# Antibody Fv substitutions against a bacterial acyl carrier protein

Target, acyl carrier protein: MIRKEVLNNINDIFNDIFNDESIVITEASSAKDIDEWDSLNNIQIVVAVEKKFKIRFKASEISGWNNVGEMCDSIETLLQQK

Starting Fv, heavy (HC) and light (LC) chains, each numbered sequentially: VH: QVQLVQSGAEVKKPGSSVKVSCKASGGTLSNSVISWVRQAPGQGLEWMGWIVPLEERTNYAQKFQGRVIITADESSNTAYMELNSLKSEDTAVYYCAKAPLYYDSRGRLKAGSEFQIWGQGTMVTVSS VL: DIVLTQTPLSLPVSLGDQASISCRSSQSLLDNDGDNSLHWYLQKPGQSPKLLIYKASNRASGVPDRFSGSGSGTDFTLKISRVEAEDLGVYFCSQGVRIRNITFGAGTKLELK

Co-folded model of the target and the binder:
Amino acid sequence: MIRKEVLNNINDIFNDIFNDESIVITEASSAKDIDEWDSLNNIQIVVAVEKKFKIRFKASEISGWNNVGEMCDSIETLLQQK
Amino acid sequence: QVQLVQSGAEVKKPGSSVKVSCKASGGTLSNSVISWVRQAPGQGLEWMGWIVPLEERTNYAQKFQGRVIITADESSNTAYMELNSLKSEDTAVYYCAKAPLYYDSRGRLKAGSEFQIWGQGTMVTVSS
Amino acid sequence: DIVLTQTPLSLPVSLGDQASISCRSSQSLLDNDGDNSLHWYLQKPGQSPKLLIYKASNRASGVPDRFSGSGSGTDFTLKISRVEAEDLGVYFCSQGVRIRNITFGAGTKLELK
């Protein structure tokens, strides 16, 4: 799965969880930029991402992300390991 | 001042494909949502789909899902719409149109839906 | 799909008349930011559509102030205070509250009596 497809799927997940189709997610997007991205919604996002890509994140990965680009890095790494 | 210039008119046979180009000048596609909208002779406007070139993210109208492919090439500042398996009903003028990507008052990046700039249109005629 | 119903479909006028065009939506067009995602376009014969009004009431750049938009939720109106010859053509409304499925009204033809 190419990087752009990973990002597109993440954008769909954010749109669905936030119920707002107009929000655009880039690799630079972070919780500082998206008010709706709080600790509760972060759990929902992580669960949805794990389900979509059929992967499991380690807690250390989740806590280390500064932006969506780093989440994409973790996803791609885990997909290569399958 | 951004302008959208489309490729020229095409005459196609049923079952073939067409690829229409939409080149931006006076600005970049990277700050845009590019939609494709068609208009059959004497008819209204029909939205086909869009691309956000920054992400290469697309959405297609249900009617065209599986037949339309929308792409963008950042190096040439050009978006493309390819429509496959053409039928006589696909005879129409095809427009590209630009809507904004913008930051809202809360700092979120949002896709707008108002088509601020339209290409000149490309007539595609499908006849046997 | 969100259906936009425009009335009338044809509006014969004399130059200088006030004209009023309605667009009614099958669902509310109020977005999460409190904006009505309803837009108006004019298509003159042989030309591409041009944006007139965005988000129900905002005039696009270069649009004369004789054009005004109003309404909220499901019921929207475009008014032209004094019709000029350059205003003749077909007016379309569109919605983008469902940005993954943009739809247009069928159009209203503004034409001379």

All structures and effects on binding were predicted computationally, not measured.

## The HC loops and target N8 to V24

Trial 1 made HC A111G in CDR-H3, where alanine shared a backbone hydrogen bond with target S22. Predicted affinity decreased sharply. No reliable complex emerged, so contacts could not explain the loss, though glycine may have made the loop too flexible.

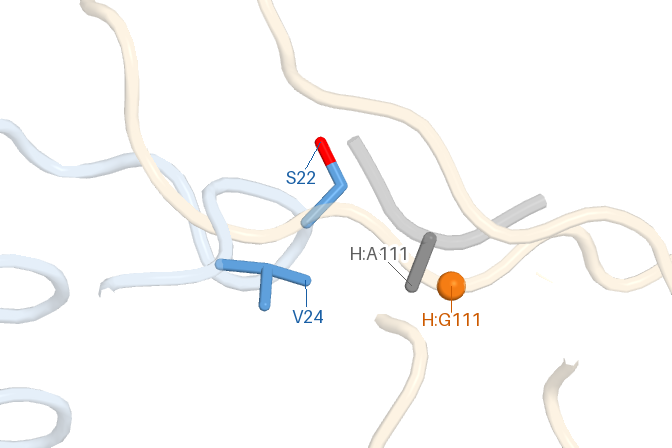
HC A111G overlaid on the earlier pose near target S22 and V24, with the old side chain gray, the new orange and the target blue. Each close-up shows one of several predicted models, with close polar atoms joined by dashes; only those that persist from model to model count as bonds in the text.

Trial 2 made HC E55M in CDR-H2, where glutamate only grazed the target around L7 and T26. The variant was predicted to bind more tightly and became the running best. Methionine lay against target L7 and T26, and its backbone hydrogen-bonded to N8. This partly nonpolar patch probably suited an uncharged residue.

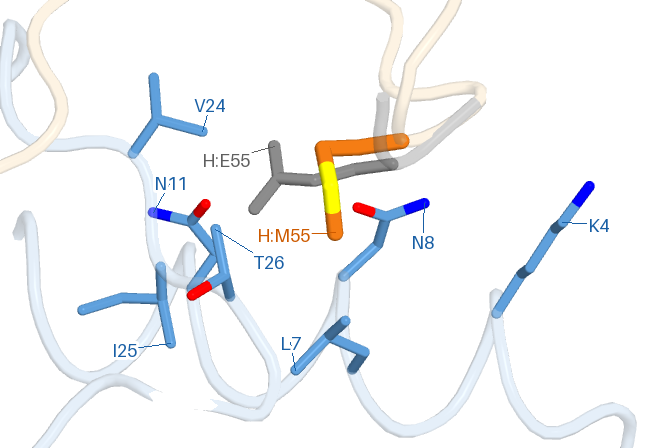
HC E55M near target L7, N8 and T26.

Trial 3, HC R57F, replaced a CDR-H2 arginine that covered target N8 and N11, formed a salt bridge with D12, and hydrogen-bonded to N15 and the N8 backbone. It came out behind the running best in the prediction. The ring still covered N8 and N11 but lacked the polar bonds, a plausible cost in this background.

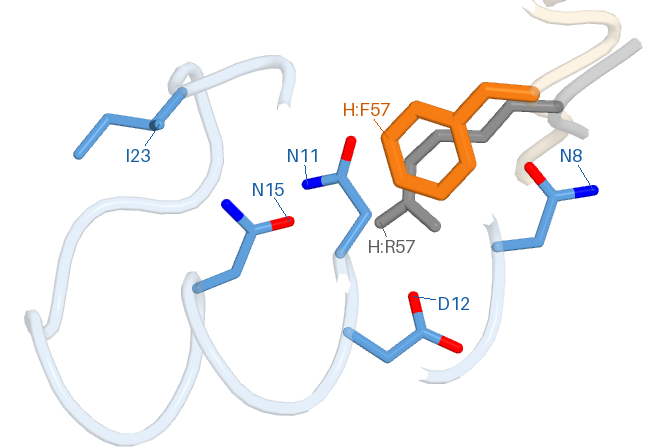
HC R57F near target N8, N11, D12 and N15.

Trial 4, HC R57I + LC I99V, changed the same arginine and a CDR-L3 isoleucine that held target E21 through packing and a backbone hydrogen bond. The pair was expected to be a much weaker binder. HC I57 touched only target N11, while LC V99 met E21 and S22 without the hydrogen bond. Either substitution could have been responsible.

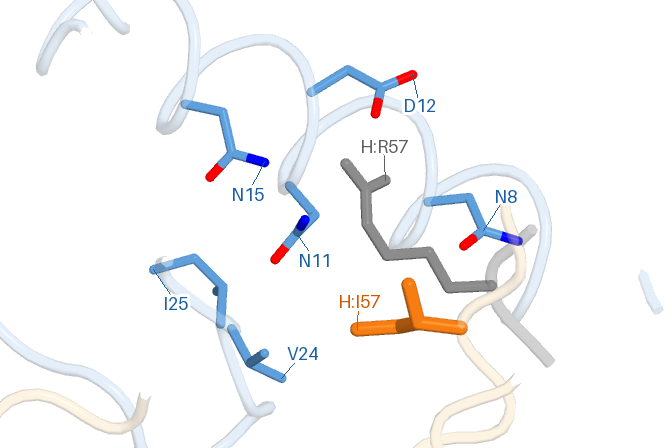
HC R57I near target N8, N11, D12 and N15.

Trial 5, HC L101V, shortened a CDR-H3 leucine resting on target V24. Predicted affinity decreased. Valine made no lasting contact with the target, apparently lacking the reach.

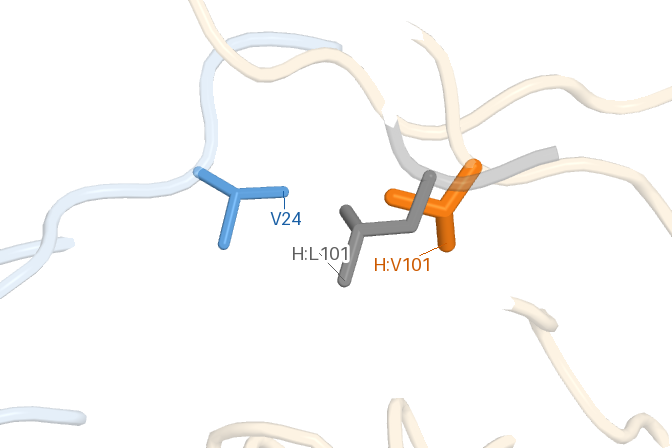
HC L101V near target V24.

## The acidic target loops at D20 and E36

Trial 6 combined HC R106L + LC N32D. The CDR-H3 arginine had paired with target D35, and the CDR-L1 asparagine had hydrogen-bonded to the target N19 backbone. The variant was predicted to bind more weakly. Leucine lay against target E36, while aspartate sat close to target D20. Both the lost salt bridge and repulsion between the aspartates may have contributed.

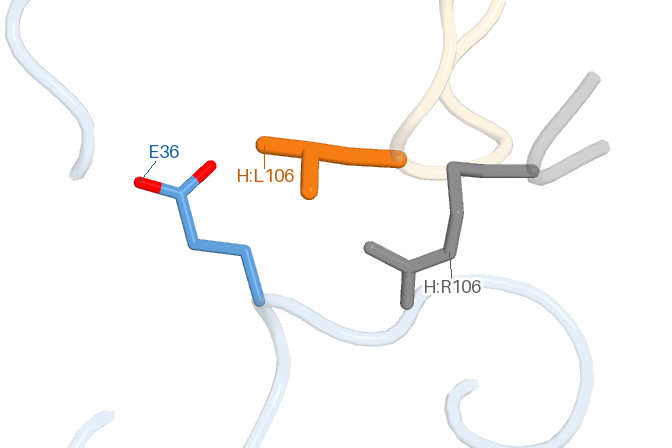
HC R106L near target E36, with the old binder overlaid on the new pose.

Trial 7, HC R108Q, replaced an arginine that touched target I34 and paired with E36. Predicted affinity was essentially unchanged, and the substitution was not kept. Glutamine settled against target I23 and I34, perhaps offsetting the lost salt bridge.

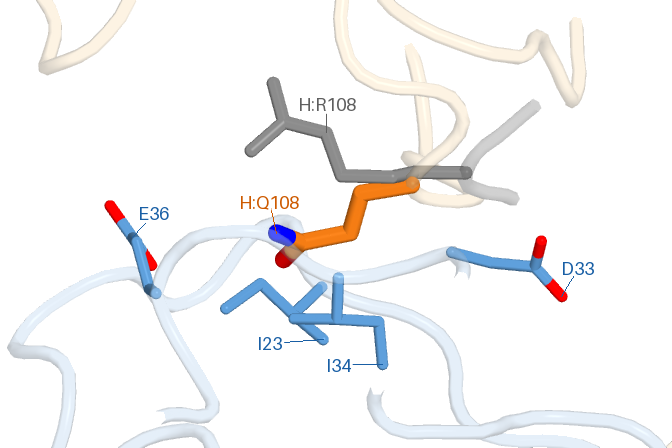
HC R108Q near target I23, I34 and E36.

## The target helix around D12

Trial 8, HC R57T, returned to the arginine spanning target N8, N11, D12 and N15. It scored far below the running best. Threonine reached only N8 and was probably too short to cover this helical face.

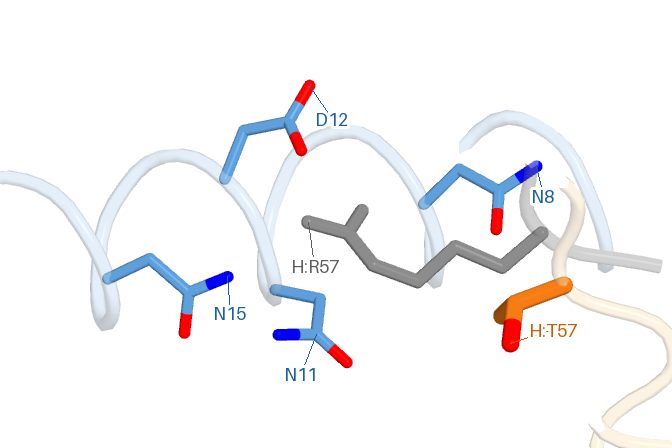
HC R57T near target N8, N11, D12 and N15.

Trial 9, HC R57K, put lysine in place of that same arginine. The result was expected to be a weaker binder. Lysine preserved the packing and the salt bridge with target D12 but lost the hydrogen bonds to N8 and N15, suggesting that charge alone could not replace arginine's broad, flat tip.

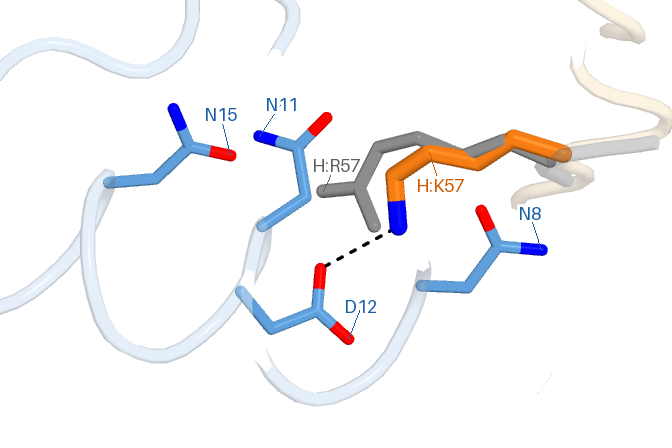
HC R57K near target N8, N11, D12 and N15.

Trial 10 made LC R100K in CDR-L3, where arginine formed salt bridges with target D12, D16 and E21. Predicted affinity increased, making this the running best. Lysine kept the D12 bridge, along with the packing and backbone hydrogen bond to E21, and hydrogen-bonded to N15. Elsewhere, LC R98 packed against target E21 and HC R106 paired with target E36. Placement of the charge may have mattered more than bridging every nearby acid.

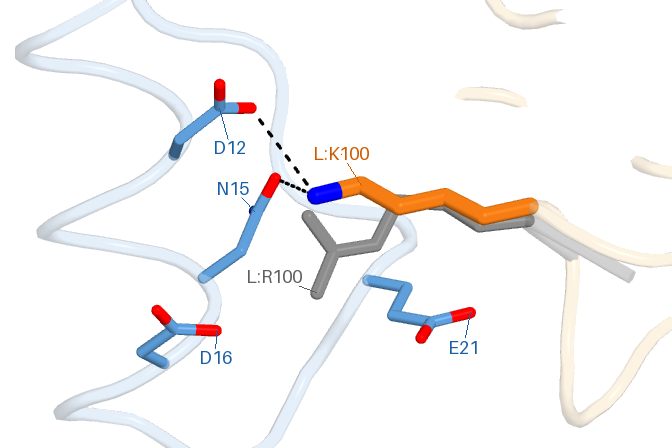
LC R100K near target D12, N15, D16 and E21.

## The target loop from N19 to T26

Trial 11, HC L54Y + LC N32K, changed a leucine that just brushed target K4 and the asparagine bonded to the target N19 backbone. The pair came out level in the prediction and was not carried forward. Tyrosine lay on target V24 and T26 and hydrogen-bonded to the I25 backbone, while lysine rested on N19. Losses may have cancelled these gains, since HC M55 left target T26 and HC K110 lost its hydrogen bond to target S22.

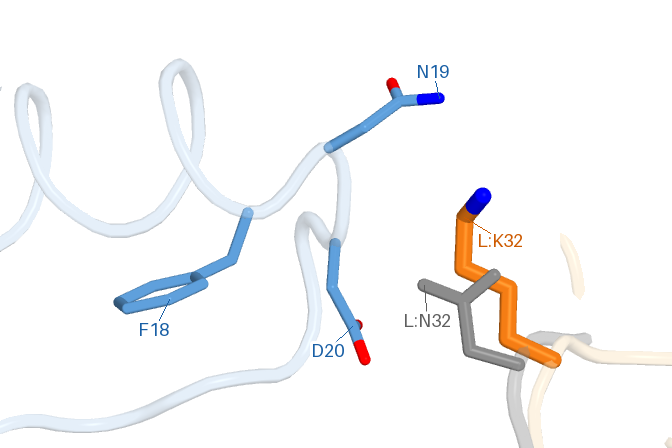
LC N32K near target F18, N19 and D20.

Trial 12, HC L109A, trimmed a CDR-H3 leucine that gripped target V24 by both packing and a backbone hydrogen bond. The variant was predicted to bind far more weakly. The hydrogen bond survived, but neither HC A109 nor HC L101 packed against V24, suggesting that leucine's hydrophobic cover mattered.

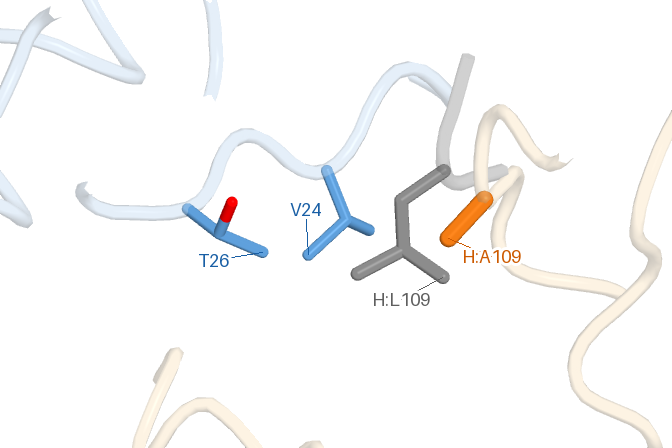
HC L109A near target V24 and T26.

Trial 13, LC K100D, reversed the charge of the lysine contacting target D12, N15 and E21. Predicted affinity decreased steeply. Aspartate lost those interactions and sat near target E21, which probably repelled it.

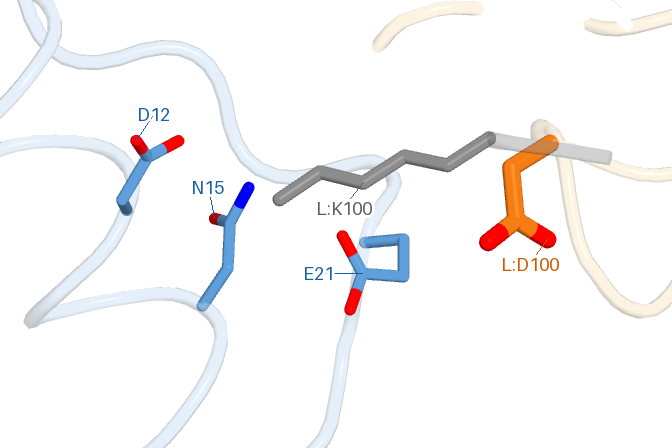
LC K100D near target D12, N15 and E21.

Trial 14, HC L109R, again replaced the leucine on target V24. It scored below the running best. Arginine retained both the packing and the backbone bond, so the contacts did not explain the drop. A charged side chain may simply have been a poorer partner for valine.

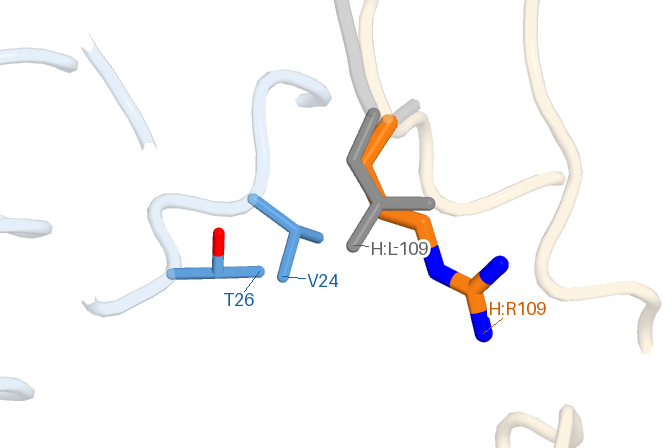
HC L109R near target V24 and T26.

Trial 15 combined HC L54G + HC K110P. The leucine had grazed target K4, while the lysine had paired with target D20, hydrogen-bonded to S22 and lain along S22 and I23. The variant came out far behind in the prediction and could not be placed reliably on the target. Proline may have distorted CDR-H3 as well as removing its link to D20, but neither substitution was tested alone.

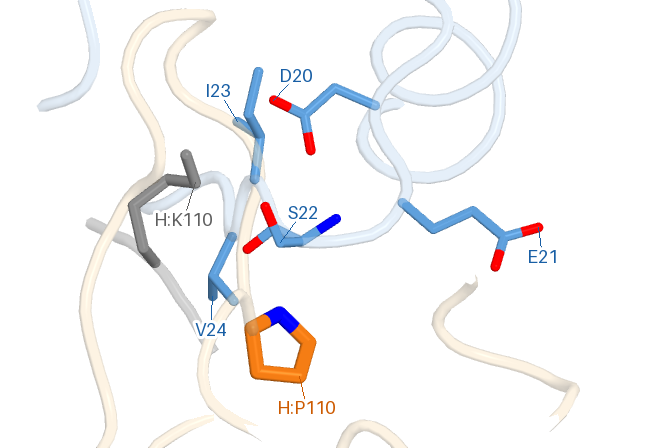
HC K110P overlaid on the earlier pose near target D20, S22 and I23.

## The target helix from L7 to N15

Trial 16, HC M55T + HC R57F, replaced the methionine on target L7 and T26 and the arginine along target N8, N11, D12 and N15. The pair was expected to be a stronger binder and became the running best. Threonine kept the L7 and T26 contacts, phenylalanine covered N8, N11 and D12, and HC V52 reached target V24. HC R57F alone had fallen behind in trial 3, so the smaller neighbor may have let the ring sit better. However, HC M55T was never tried alone, and LC R100K had also been adopted in between.

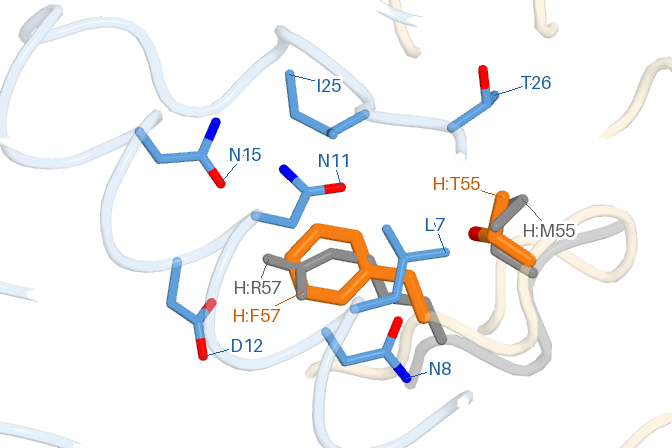
HC M55T + HC R57F near target L7, N8, N11, D12 and T26.

Trial 17, HC F57L, exchanged the ring lying across target N8, N11 and D12 for leucine. Predicted affinity decreased. Leucine missed D12, and HC T55 lost touch with target L7, consistent with this face preferring a broad, flat side chain.

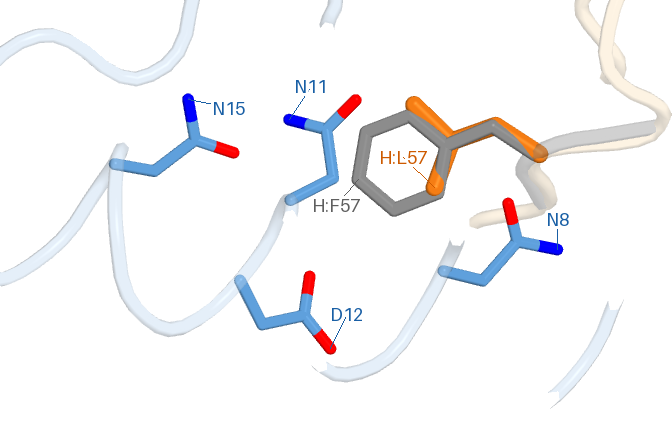
HC F57L near target N8, N11 and D12.

Trial 18, LC K100Y, replaced the lysine that paired with target D12 and hydrogen-bonded to N15 and E21. It scored far below the running best. Tyrosine still bonded to N15 and touched E21, but lost the D12 salt bridge and the backbone bond to E21. As with aspartate, the missing positive charge was a likely cause.

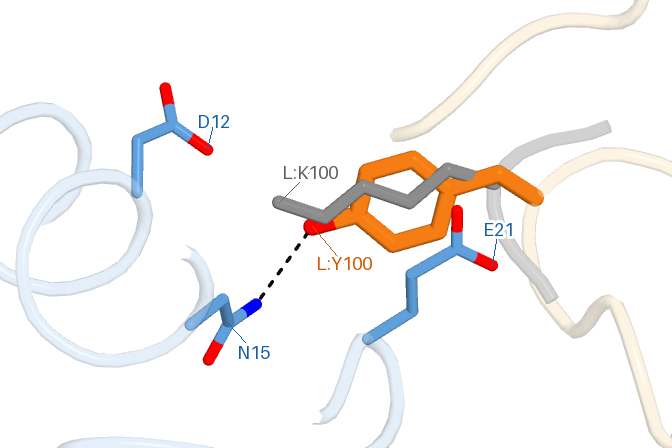
LC K100Y near target D12, N15 and E21.

## The whole interface

The best design, from trial 16, carried HC E55T + HC R57F + LC R100K relative to the start. It was predicted to bind much more tightly than the starting Fv, with a confidently modelled interface.

Final Fv: VH: QVQLVQSGAEVKKPGSSVKVSCKASGGTLSNSVISWVRQAPGQGLEWMGWIVPLTEFTNYAQKFQGRVIITADESSNTAYMELNSLKSEDTAVYYCAKAPLYYDSRGRLKAGSEFQIWGQGTMVTVSS VL: DIVLTQTPLSLPVSLGDQASISCRSSQSLLDNDGDNSLHWYLQKPGQSPKLLIYKASNRASGVPDRFSGSGSGTDFTLKISRVEAEDLGVYFCSQGVRIKNITFGAGTKLELK

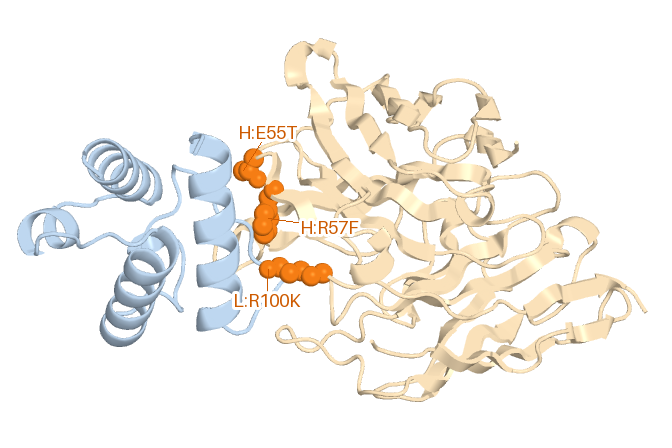
The final complex, with the target pale blue, the binder pale orange and the side chains that differ from the start as orange spheres.

Along the target loop, the predictions favored backbone pairing of HC L109 and HC A111 with target V24 and S22, and leucines at HC 101 and HC 109 to cover V24. On the helix, they favored an uncharged residue at HC 55 between target L7 and T26, and a large, flat-ended side chain at HC 57: arginine beside HC M55 or, better, phenylalanine beside HC T55. Positive charge was preferred at LC 100 near target D12 and E21, with lysine ahead of arginine, and the best design also kept HC K110 against target D20.

The predictions argued against shortening either leucine, placing arginine at HC 109 or glycine at HC 111, using short or β-branched residues at HC 57, and removing the positive charge at LC 100. Proline at HC 110 and aspartate at LC 32 also looked unfavorable, though each was seen only in a pair.